Side-chain swaps in a minibinder against a ferredoxin

The target is a ferredoxin from Ktedonobacter.

Target sequence: MHEPIIESHLQQYTQACNYCHAVCEQTLHYCLHKGGRLLQGDCVQALIDCSQICQLTQDLTLRQSPLQERARDLCAEACHRCTQTCQQFQEDAQMHACANMCQQCATACQ

Starting binder sequence: SKEARKEVIRLLRKIRKVLKKILKKDSPKDRKELRKLLREAFDFFNKSMEEFSALDFEANFFVAQIVNIPKEDVSEKIEEADKLIEEFKKMN

This is the structural model for those sequences.
């Protein structure tokens, strides 16, 4: 049985945020252990910001907070930044996976 | 769309086949093949953003989880691939 549009949107937003959060955390761990160029520039900061904002957005969406729309706007911005910084390392499969997930999450939150 | 679902199923089946090879013998050649398939999947997901569902995000997450998968986890991921393929077939 398919619930109304509200439930479908809730599931879409929370699933996107949950998976993006998880991939950003995994990618941060990966970057910290591999080192080198992956620690330069804004990549680590973008991953941390994206991870934290995705978790916050998921929580606010699940609670149907009046802040959830603004949180999703911020999440889309953080995910776009993360996409761009991870794309600088597209030859690395983990970074490519992270960029892809962040891009999809940004699209879902817009 | 139905075309996008068919392509996801096709990619998942190819990934499953390579995972089975890695389960038997974890060779650099098969790992390279896996990474090539994963890149193809990532590129397809980027093109298909307008059709994203919860299941599409789950498939994308699954693909992200096997990028550097240790051999001992491969059997579990083969089972996950089977489940995802069946879920995409049910989307009607």
């Amino acid at each position: 049985m398919h619930e109304p549009i509200i439930e479908s949107h809730l599931q879409q937003y929370t699933q996107a945020c949950n998976y993006c959060h998880a991939v950003c955390e995994q990618t941060l761990h990966y970057c910290l252990h591999k080192g080198g160029r992956l620690l330069q520039g804004d990549c680590v900061q973008a991953l941390i910001d994206c991870s934290q904002i995705c978790q916050l957005t998921q929580d606010l969406t699940l609670r149907q907070s009046p802040l959830q729309e603004r949180a999703r706007d911020l999440c889309a911005e953080a995910c776009h930044r993360c996409t761009q910084t991870c794309q600088q390392f597209q030859e690395d499969a983990q970074m490519h996976a992270c960029a892809n997930m962040c891009q999809q999450c940004a699209t879902a939150c817009q | 769309s139905k075309e996008a679902r068919k392509e996801v199923i096709r990619l998942l089946r190819k990934i499953r086949k390579v995972l089975k090879k890695i389960l038997k013998k974890d060779s650099p050649k098969d790992r390279k093949e896996l990474r090539k398939l994963l890149r193809e999947a990532f590129d397809f997901f980027n093109k298909s953003m307008e059709e994203f569902s919860a299941l599409d995000f789950e498939a994308n997450f699954f693909v992200a989880q096997i990028v550097n998968i240790p051999k001992e986890d491969v059997s579990e991921k083969i089972e996950e691939a089977d489940k995802l393929i069946e879920e995409f077939k049910k989307m009607n």

All structures and binding outcomes here are computed predictions, and none has been measured.

Q: The binder's Ser53 sits in a loop and makes no lasting contact with the target. Is Ser53Pro predicted to give the target a stronger partner than the starting design?

A: No, an equivalent one, so the starting design stays. Proline rests against the target's Gln12, but the binder's Met49 and Phe52 lose contact with the target's Gln103 and Gln104, respectively. Gains and losses may simply cancel.

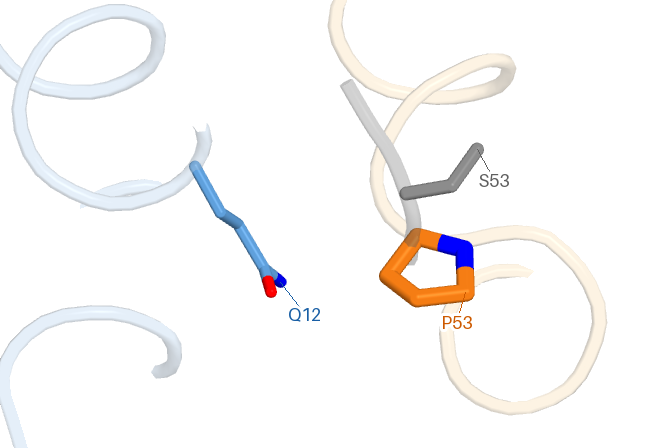
Ser53Pro beside the target's Gln12, with the old side chain in gray, the new one in orange and target residues in blue. Each close-up shows one of several predicted models, with close polar atoms joined by dashes; a bond that most other predictions lack is treated as absent in the text.

Q: Phe52, in the binder's second helix, leans on the target's Gln104. Is Phe52His expected to increase affinity?

A: No, little change is expected, and the swap is not kept. Histidine lies against the target's Thr107, and its backbone hydrogen-bonds to the target's Gln12. This position seems to accept a more polar ring.

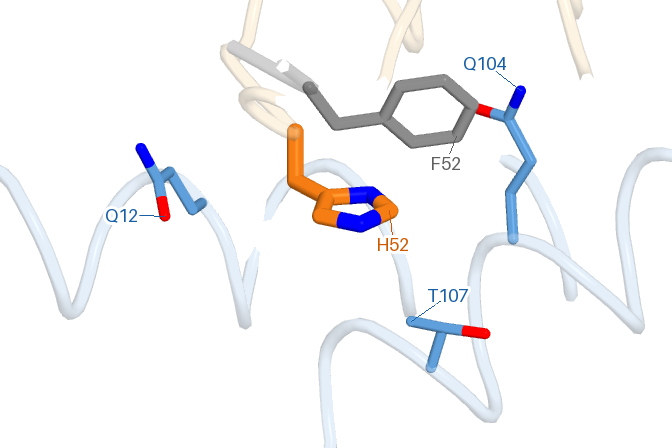
Phe52His with the target's Gln12, Gln104 and Thr107.

Q: The binder's loop residue Asn68 only grazes the target's Tyr30 and Gln94. Does the model tolerate Asn68Ala without loss of affinity?

A: No, predicted affinity falls, and the swap is dropped. The variant cannot be placed reliably on the target. Such faint original contacts do not explain the loss.

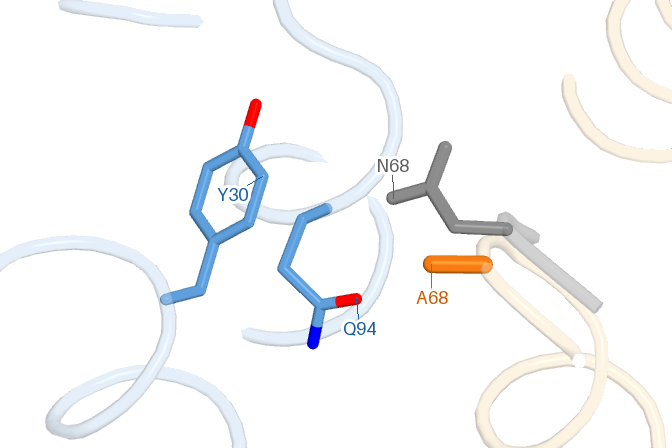
Asn68Ala with the target's Tyr30 and Gln94.

Q: Gln65, in the binder's third helix, hydrogen-bonds to the target's Gln26. Would skipping Gln65Met mean missing a better predicted binder?

A: No, it is predicted to bind about the same, so glutamine stays. Methionine lies against the target's Gln26 without the hydrogen bond. In this setting, nonpolar contact apparently makes up for the polar one.

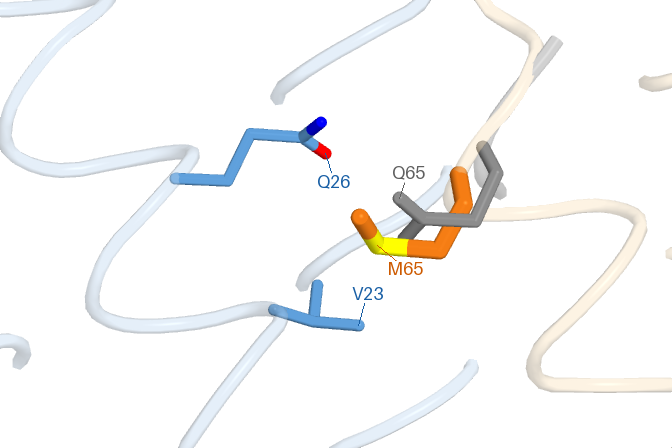
Gln65Met with the target's Val23 and Gln26.

Q: Phe61, in the binder's third helix, covers the target's Tyr19, Ala22 and Val23. With Phe61Arg, does the modelled binder become less sticky?

A: Yes, far less sticky, and the swap is rejected. No dependable bound structure emerges. A likely reason is that a long, charged side chain is a poor match for this largely nonpolar patch.

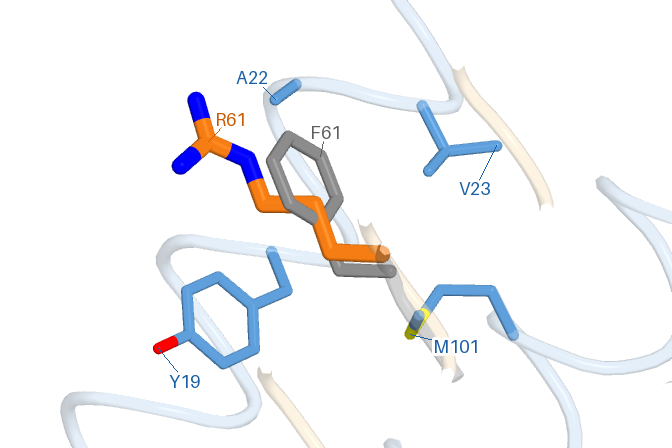
Phe61Arg with the target's Tyr19, Ala22, Val23 and Met101.

Q: Glu58, in the binder's third helix, rests on the target's Tyr19. Which word fits the predicted binding of Glu58Asp, stronger or weaker?

A: Stronger, by a large margin, and this variant becomes the best design so far. Aspartate still rests on the target's Tyr19 and now hydrogen-bonds to both it and Gln15. The charge is the same but the side chain is one carbon shorter, which probably puts the carboxylate at a better distance and leaves less flexibility to give up on binding. Nearby, the binder's Phe57 gains contact with the target's Met101, and the binder's Asn46 takes over from Asn60 in bonding to the target's Gln104.

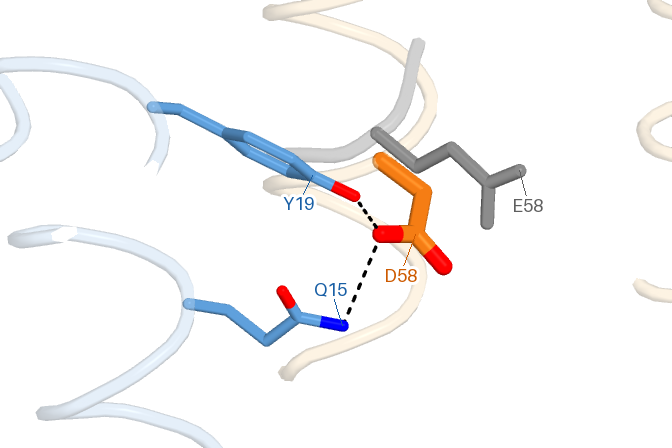
Glu58Asp with the target's Gln15 and Tyr19.

Q: In the binder's second helix, Asn46 hydrogen-bonds to the target's Asn100 and Gln104. In its third, Phe61 covers the target's Tyr19, Ala22 and Val23, and Gln65 bonds to the target's Gln26. Are Asn46Val, Phe61His and Gln65Met together predicted to make a stronger partner than the best design so far?

A: No, a much weaker one, and none is carried forward. The model finds no convincing way to seat the binder. Polar and nonpolar contacts are altered at once, so this variant alone cannot show which swap is responsible.

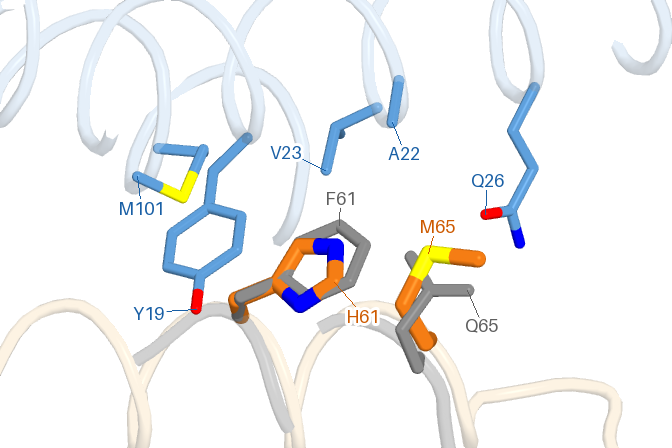
Phe61His and Gln65Met with the target's Tyr19, Ala22, Val23, Gln26 and Met101.

Q: Phe57, in the binder's third helix, reaches the target's Ala16, Tyr19, Met101, Gln104 and Ala108. Is Phe57Leu expected to increase affinity?

A: No, a decrease is expected, so phenylalanine stays. Leucine keeps the target's Ala16, Tyr19 and Gln104 but no longer reaches Met101 or Ala108. The smaller side chain probably fills the space between these target helices less completely.

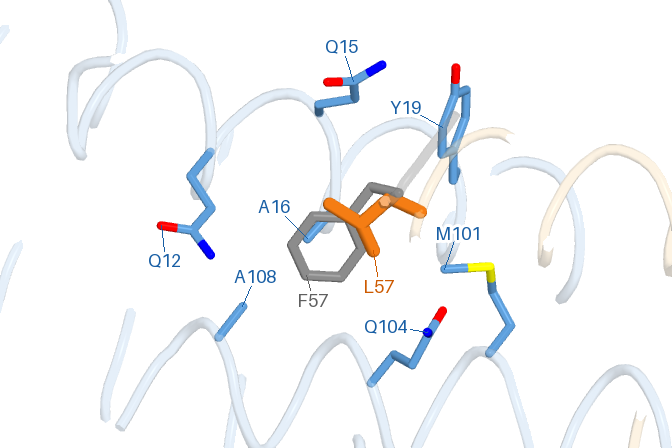
Phe57Leu with the target's Ala16, Tyr19, Met101, Gln104 and Ala108.

Q: Phe45, in the binder's second helix, hydrogen-bonds through its backbone to the target's Gln104. Is Phe45Tyr tolerated without loss of predicted affinity?

A: No, the model loses affinity, and the swap is discarded. Tyrosine only brushes the target's Asn100 and Gln104, and the bonds to Gln104 from this backbone and from the binder's Asn46 disappear. Making room for the added hydroxyl may shift the helix.

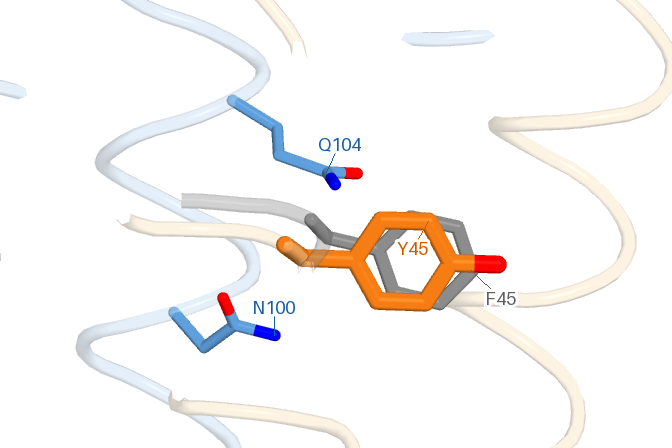
Phe45Tyr with the target's Asn100 and Gln104.

Q: The binder's Phe61 still covers the target's Tyr19, Ala22 and Val23. Would passing over Phe61His, made on its own, mean missing a better predicted binder?

A: No, predicted binding declines steeply, and the swap is left out. As with arginine, the binder has no trustworthy placement. In this design the patch seems to need the larger, greasier ring, and this swap could be enough to account for the earlier triple variant's decline.

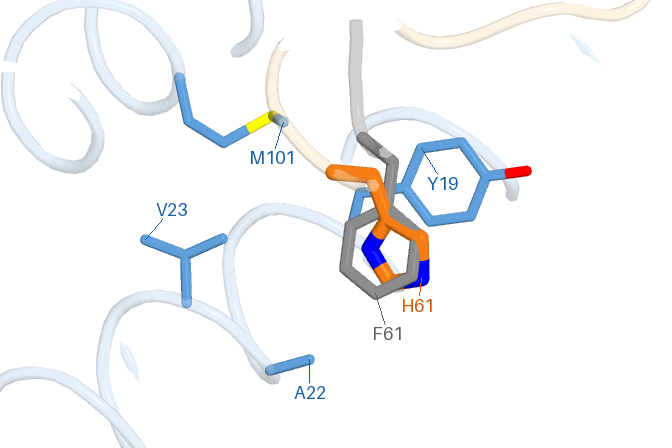
Phe61His with the target's Tyr19, Ala22, Val23 and Met101.

Q: The binder's Gln65 still bonds to the target's Gln26. With Gln65Met, now alongside Asp58, does the modelled binder become less sticky?

A: Yes, much less, so glutamine remains. Methionine again lies against the target's Gln26, but this time the binder's Phe57 loses the target's Met101 and Ala108, and the binder's Asn46 loses its bond to the target's Gln104. A swap that was neutral before may be costly here because it disturbs the fit that came with Asp58.

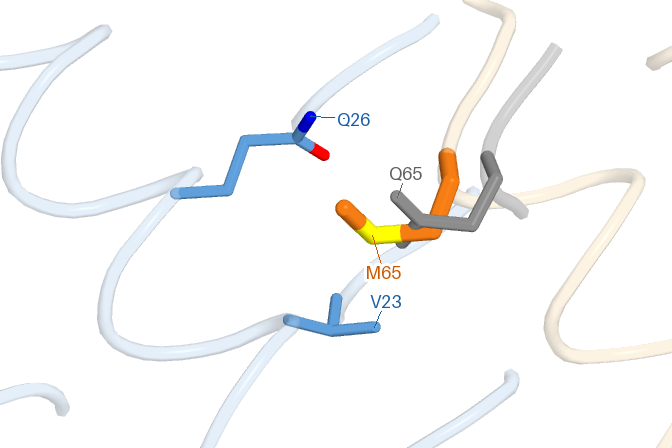
Gln65Met with the target's Val23 and Gln26.

Q: Phe42, in the binder's second helix, lies over the target's His96, Ala97 and Asn100, while the binder's Phe57 and Phe61 cover the region around the target's Tyr19. With Phe42Ser, Phe57Leu and Phe61His together, is predicted binding stronger or weaker?

A: Stronger, and this is the new best design so far. Ser42 hydrogen-bonds to the target's Asn100, and the neighboring binder residue Asp43 gains bonds to the target's His96 and Asn100. Leu57 touches the target's Ala16, Tyr19 and Gln104, and His61 keeps only Tyr19. The binder's Asn60 and Gln65 lose their bonds to the target's Asn100 and Gln26, respectively.

Phe57Leu and Phe61His each lowered predicted binding alone. Shrinking the bulky rings together may let the helices settle differently, with polar groups closer to the target. Phe42Ser is not tested separately, so the gain belongs to the combination.

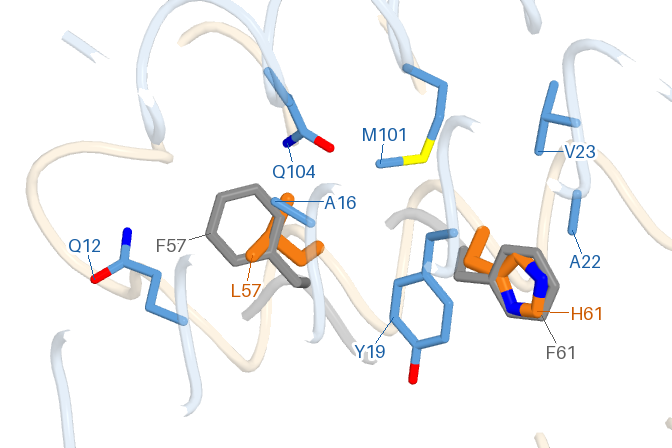
Phe57Leu and Phe61His with the target's Ala16, Tyr19, Ala22, Val23, Met101 and Gln104.

Q: The binder's Asn46 now touches and hydrogen-bonds to the target's Asn100. Is Asn46Val predicted to give the target a stronger partner?

A: Yes, a stronger partner, which becomes the best design so far. Valine gives up the hydrogen bond but nestles against the target's Asn100, Gln103 and Gln104, and the backbone of the binder's Phe45 bonds to Gln104. With the binder's Ser42 and Asp43 already pairing with the target's Asn100, a snug nonpolar group is plausibly more useful here than another amide.

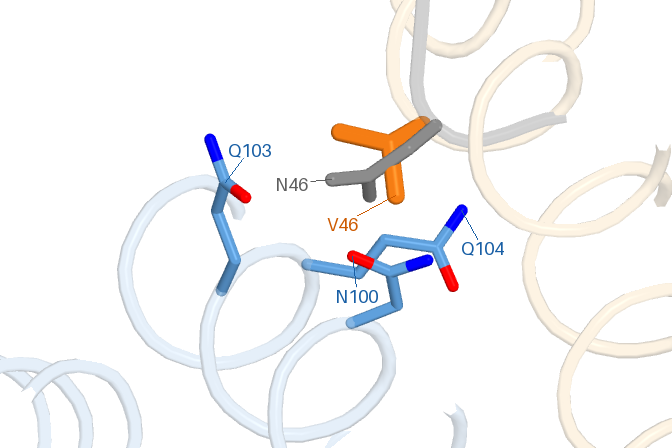
Asn46Val with the target's Asn100, Gln103 and Gln104.

Q: Glu76, in the binder's fourth helix, has no persistent contact with the target. Is Glu76Ala expected to increase affinity?

A: No, it is expected to stay about level, and the swap is not adopted. Alanine makes no steady contact either, as suits a position away from the interface.

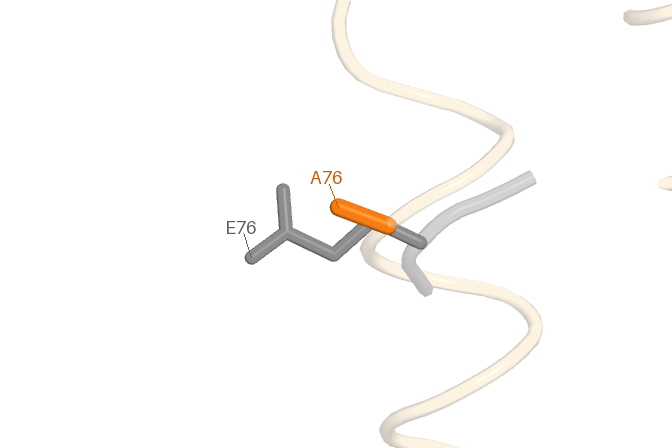
Glu76Ala, with no target residue near enough to be drawn.

Q: In the best design so far, the binder's Gln65 once more bonds to the target's Gln26. Does the model tolerate Gln65Met in this setting?

A: No, predicted affinity is lost, and glutamine is retained. Methionine spreads over the target's Ala22, Val23 and Gln26, with a backbone bond to Gln26, but the binder's Phe45 and Val46 lose their hold on the target's Gln104. Extra local contact seems not to repay a poorer fit elsewhere.

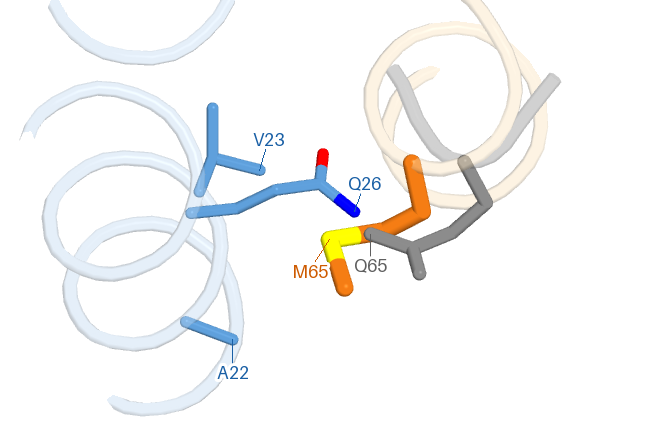
Gln65Met with the target's Ala22, Val23 and Gln26.

Q: In the binder's third helix, Leu57 touches the target's Ala16, Tyr19 and Gln104, Asp58 bonds to its Gln15 and Tyr19, and His61 leans on its Tyr19. Would omitting the combination of Leu57Phe, Asp58Gln and His61Pro mean missing a better predicted binder?

A: No, predicted binding falls sharply, and all three are set aside. Phe57 adds the target's Gln12 and Ala108, and Pro61 adds its Met101, but Gln58 makes none of aspartate's hydrogen bonds. The binder's Phe45, Val46 and Asp56 also let go of the target's Gln104. Lost bonds and a proline inside a helix are both plausible causes, and this variant cannot separate them.

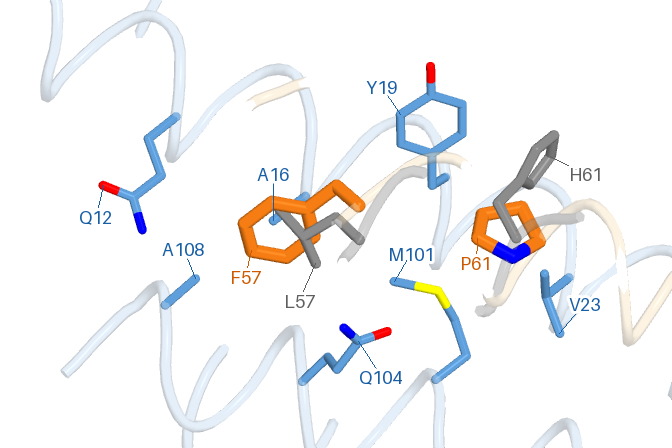
Leu57Phe and His61Pro with the target's Gln12, Ala16, Tyr19, Met101, Gln104 and Ala108.

Q: Arg39, in the binder's second helix, rests on the target's His96. With Arg39Pro, does the modelled binder become less sticky?

A: Yes, less sticky, so arginine stays. Proline touches the same target histidine, and the contacts do not account for the drop. Proline lacks the backbone hydrogen that helps hold a helix together, which may be the cost.

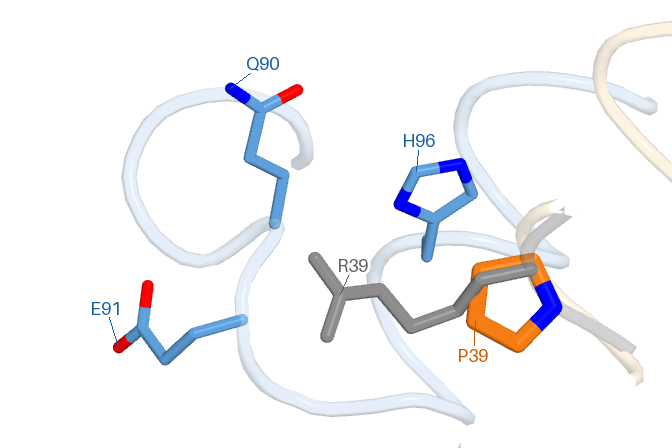
Arg39Pro with the target's Gln90, Glu91 and His96.

Q: Asp43, in the binder's second helix, hydrogen-bonds to the target's His96 and Asn100. Is the predicted binding of Asp43Leu stronger or weaker?

A: Weaker, and greatly so, which leaves aspartate in place. Leucine hardly meets either target residue. It is similar in shape to aspartate, but its side chain cannot hydrogen-bond, suggesting that the polar pairing is what matters here.

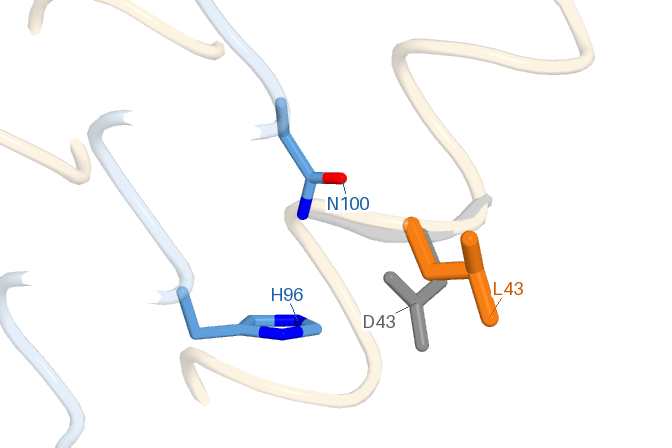
Asp43Leu with the target's His96 and Asn100.

Q: The binder's Leu57 sits against the target's Ala16, Tyr19 and Gln104. Is Leu57Pro predicted to make a stronger partner?

A: No, a far weaker one, and leucine is kept. Proline touches the target's Gln15, Ala16 and Tyr19 but misses Gln104, which the binder's Phe45, Val46 and Asn60 also lose contacts with. Its short ring probably lacks the reach to bridge the target's helices.

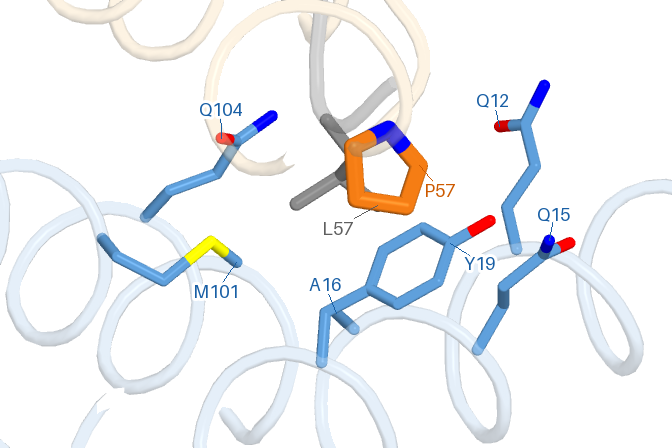
Leu57Pro with the target's Gln15, Ala16, Tyr19 and Gln104.

The best design overall carries Phe42Ser, Asn46Val, Phe57Leu, Glu58Asp and Phe61His. It is predicted to bind far better than the starting design, and its interface is modelled with confidence.

Final binder sequence: SKEARKEVIRLLRKIRKVLKKILKKDSPKDRKELRKLLREASDFFVKSMEEFSALDLDANHFVAQIVNIPKEDVSEKIEEADKLIEEFKKMN

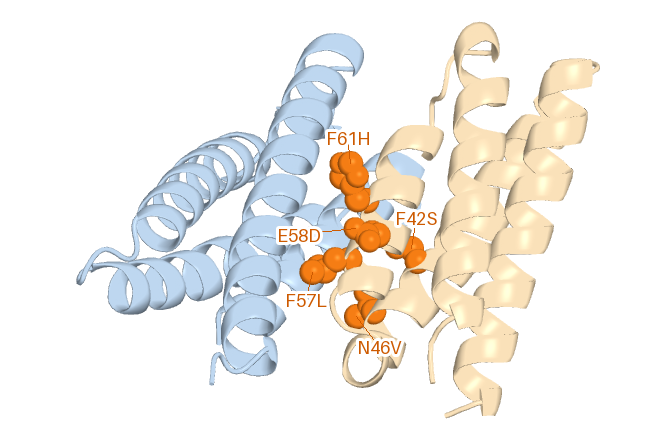
The whole final complex, with the target in pale blue, the binder in pale orange and the side chains that differ from the start as orange spheres.

The predictions favor a binder with short polar side chains on either side of a nonpolar center. Aspartate at binder position 58 pairs with the target's Gln15 and Tyr19, while aspartate at 43, with serine at 42 beside it, serves the target's His96 and Asn100. Between them, valine at 46 fits against the target's Asn100, Gln103 and Gln104, and position 57 needs a nonpolar side chain long enough to span the target's Ala16, Tyr19 and Gln104. At binder position 61, a ring against the target's Tyr19 is favored. Phenylalanine is preferred at 57 and 61 when each is changed alone, and leucine and histidine come out ahead only together with Ser42.

The predictions also favor keeping the binder's Phe45, Asn68 and Gln65, the last paired with the target's Gln26. They argue against proline at binder positions 39 and 57, arginine at 61, leucine at 43, and swaps that gain local contact while loosening the hold on the target's Gln104.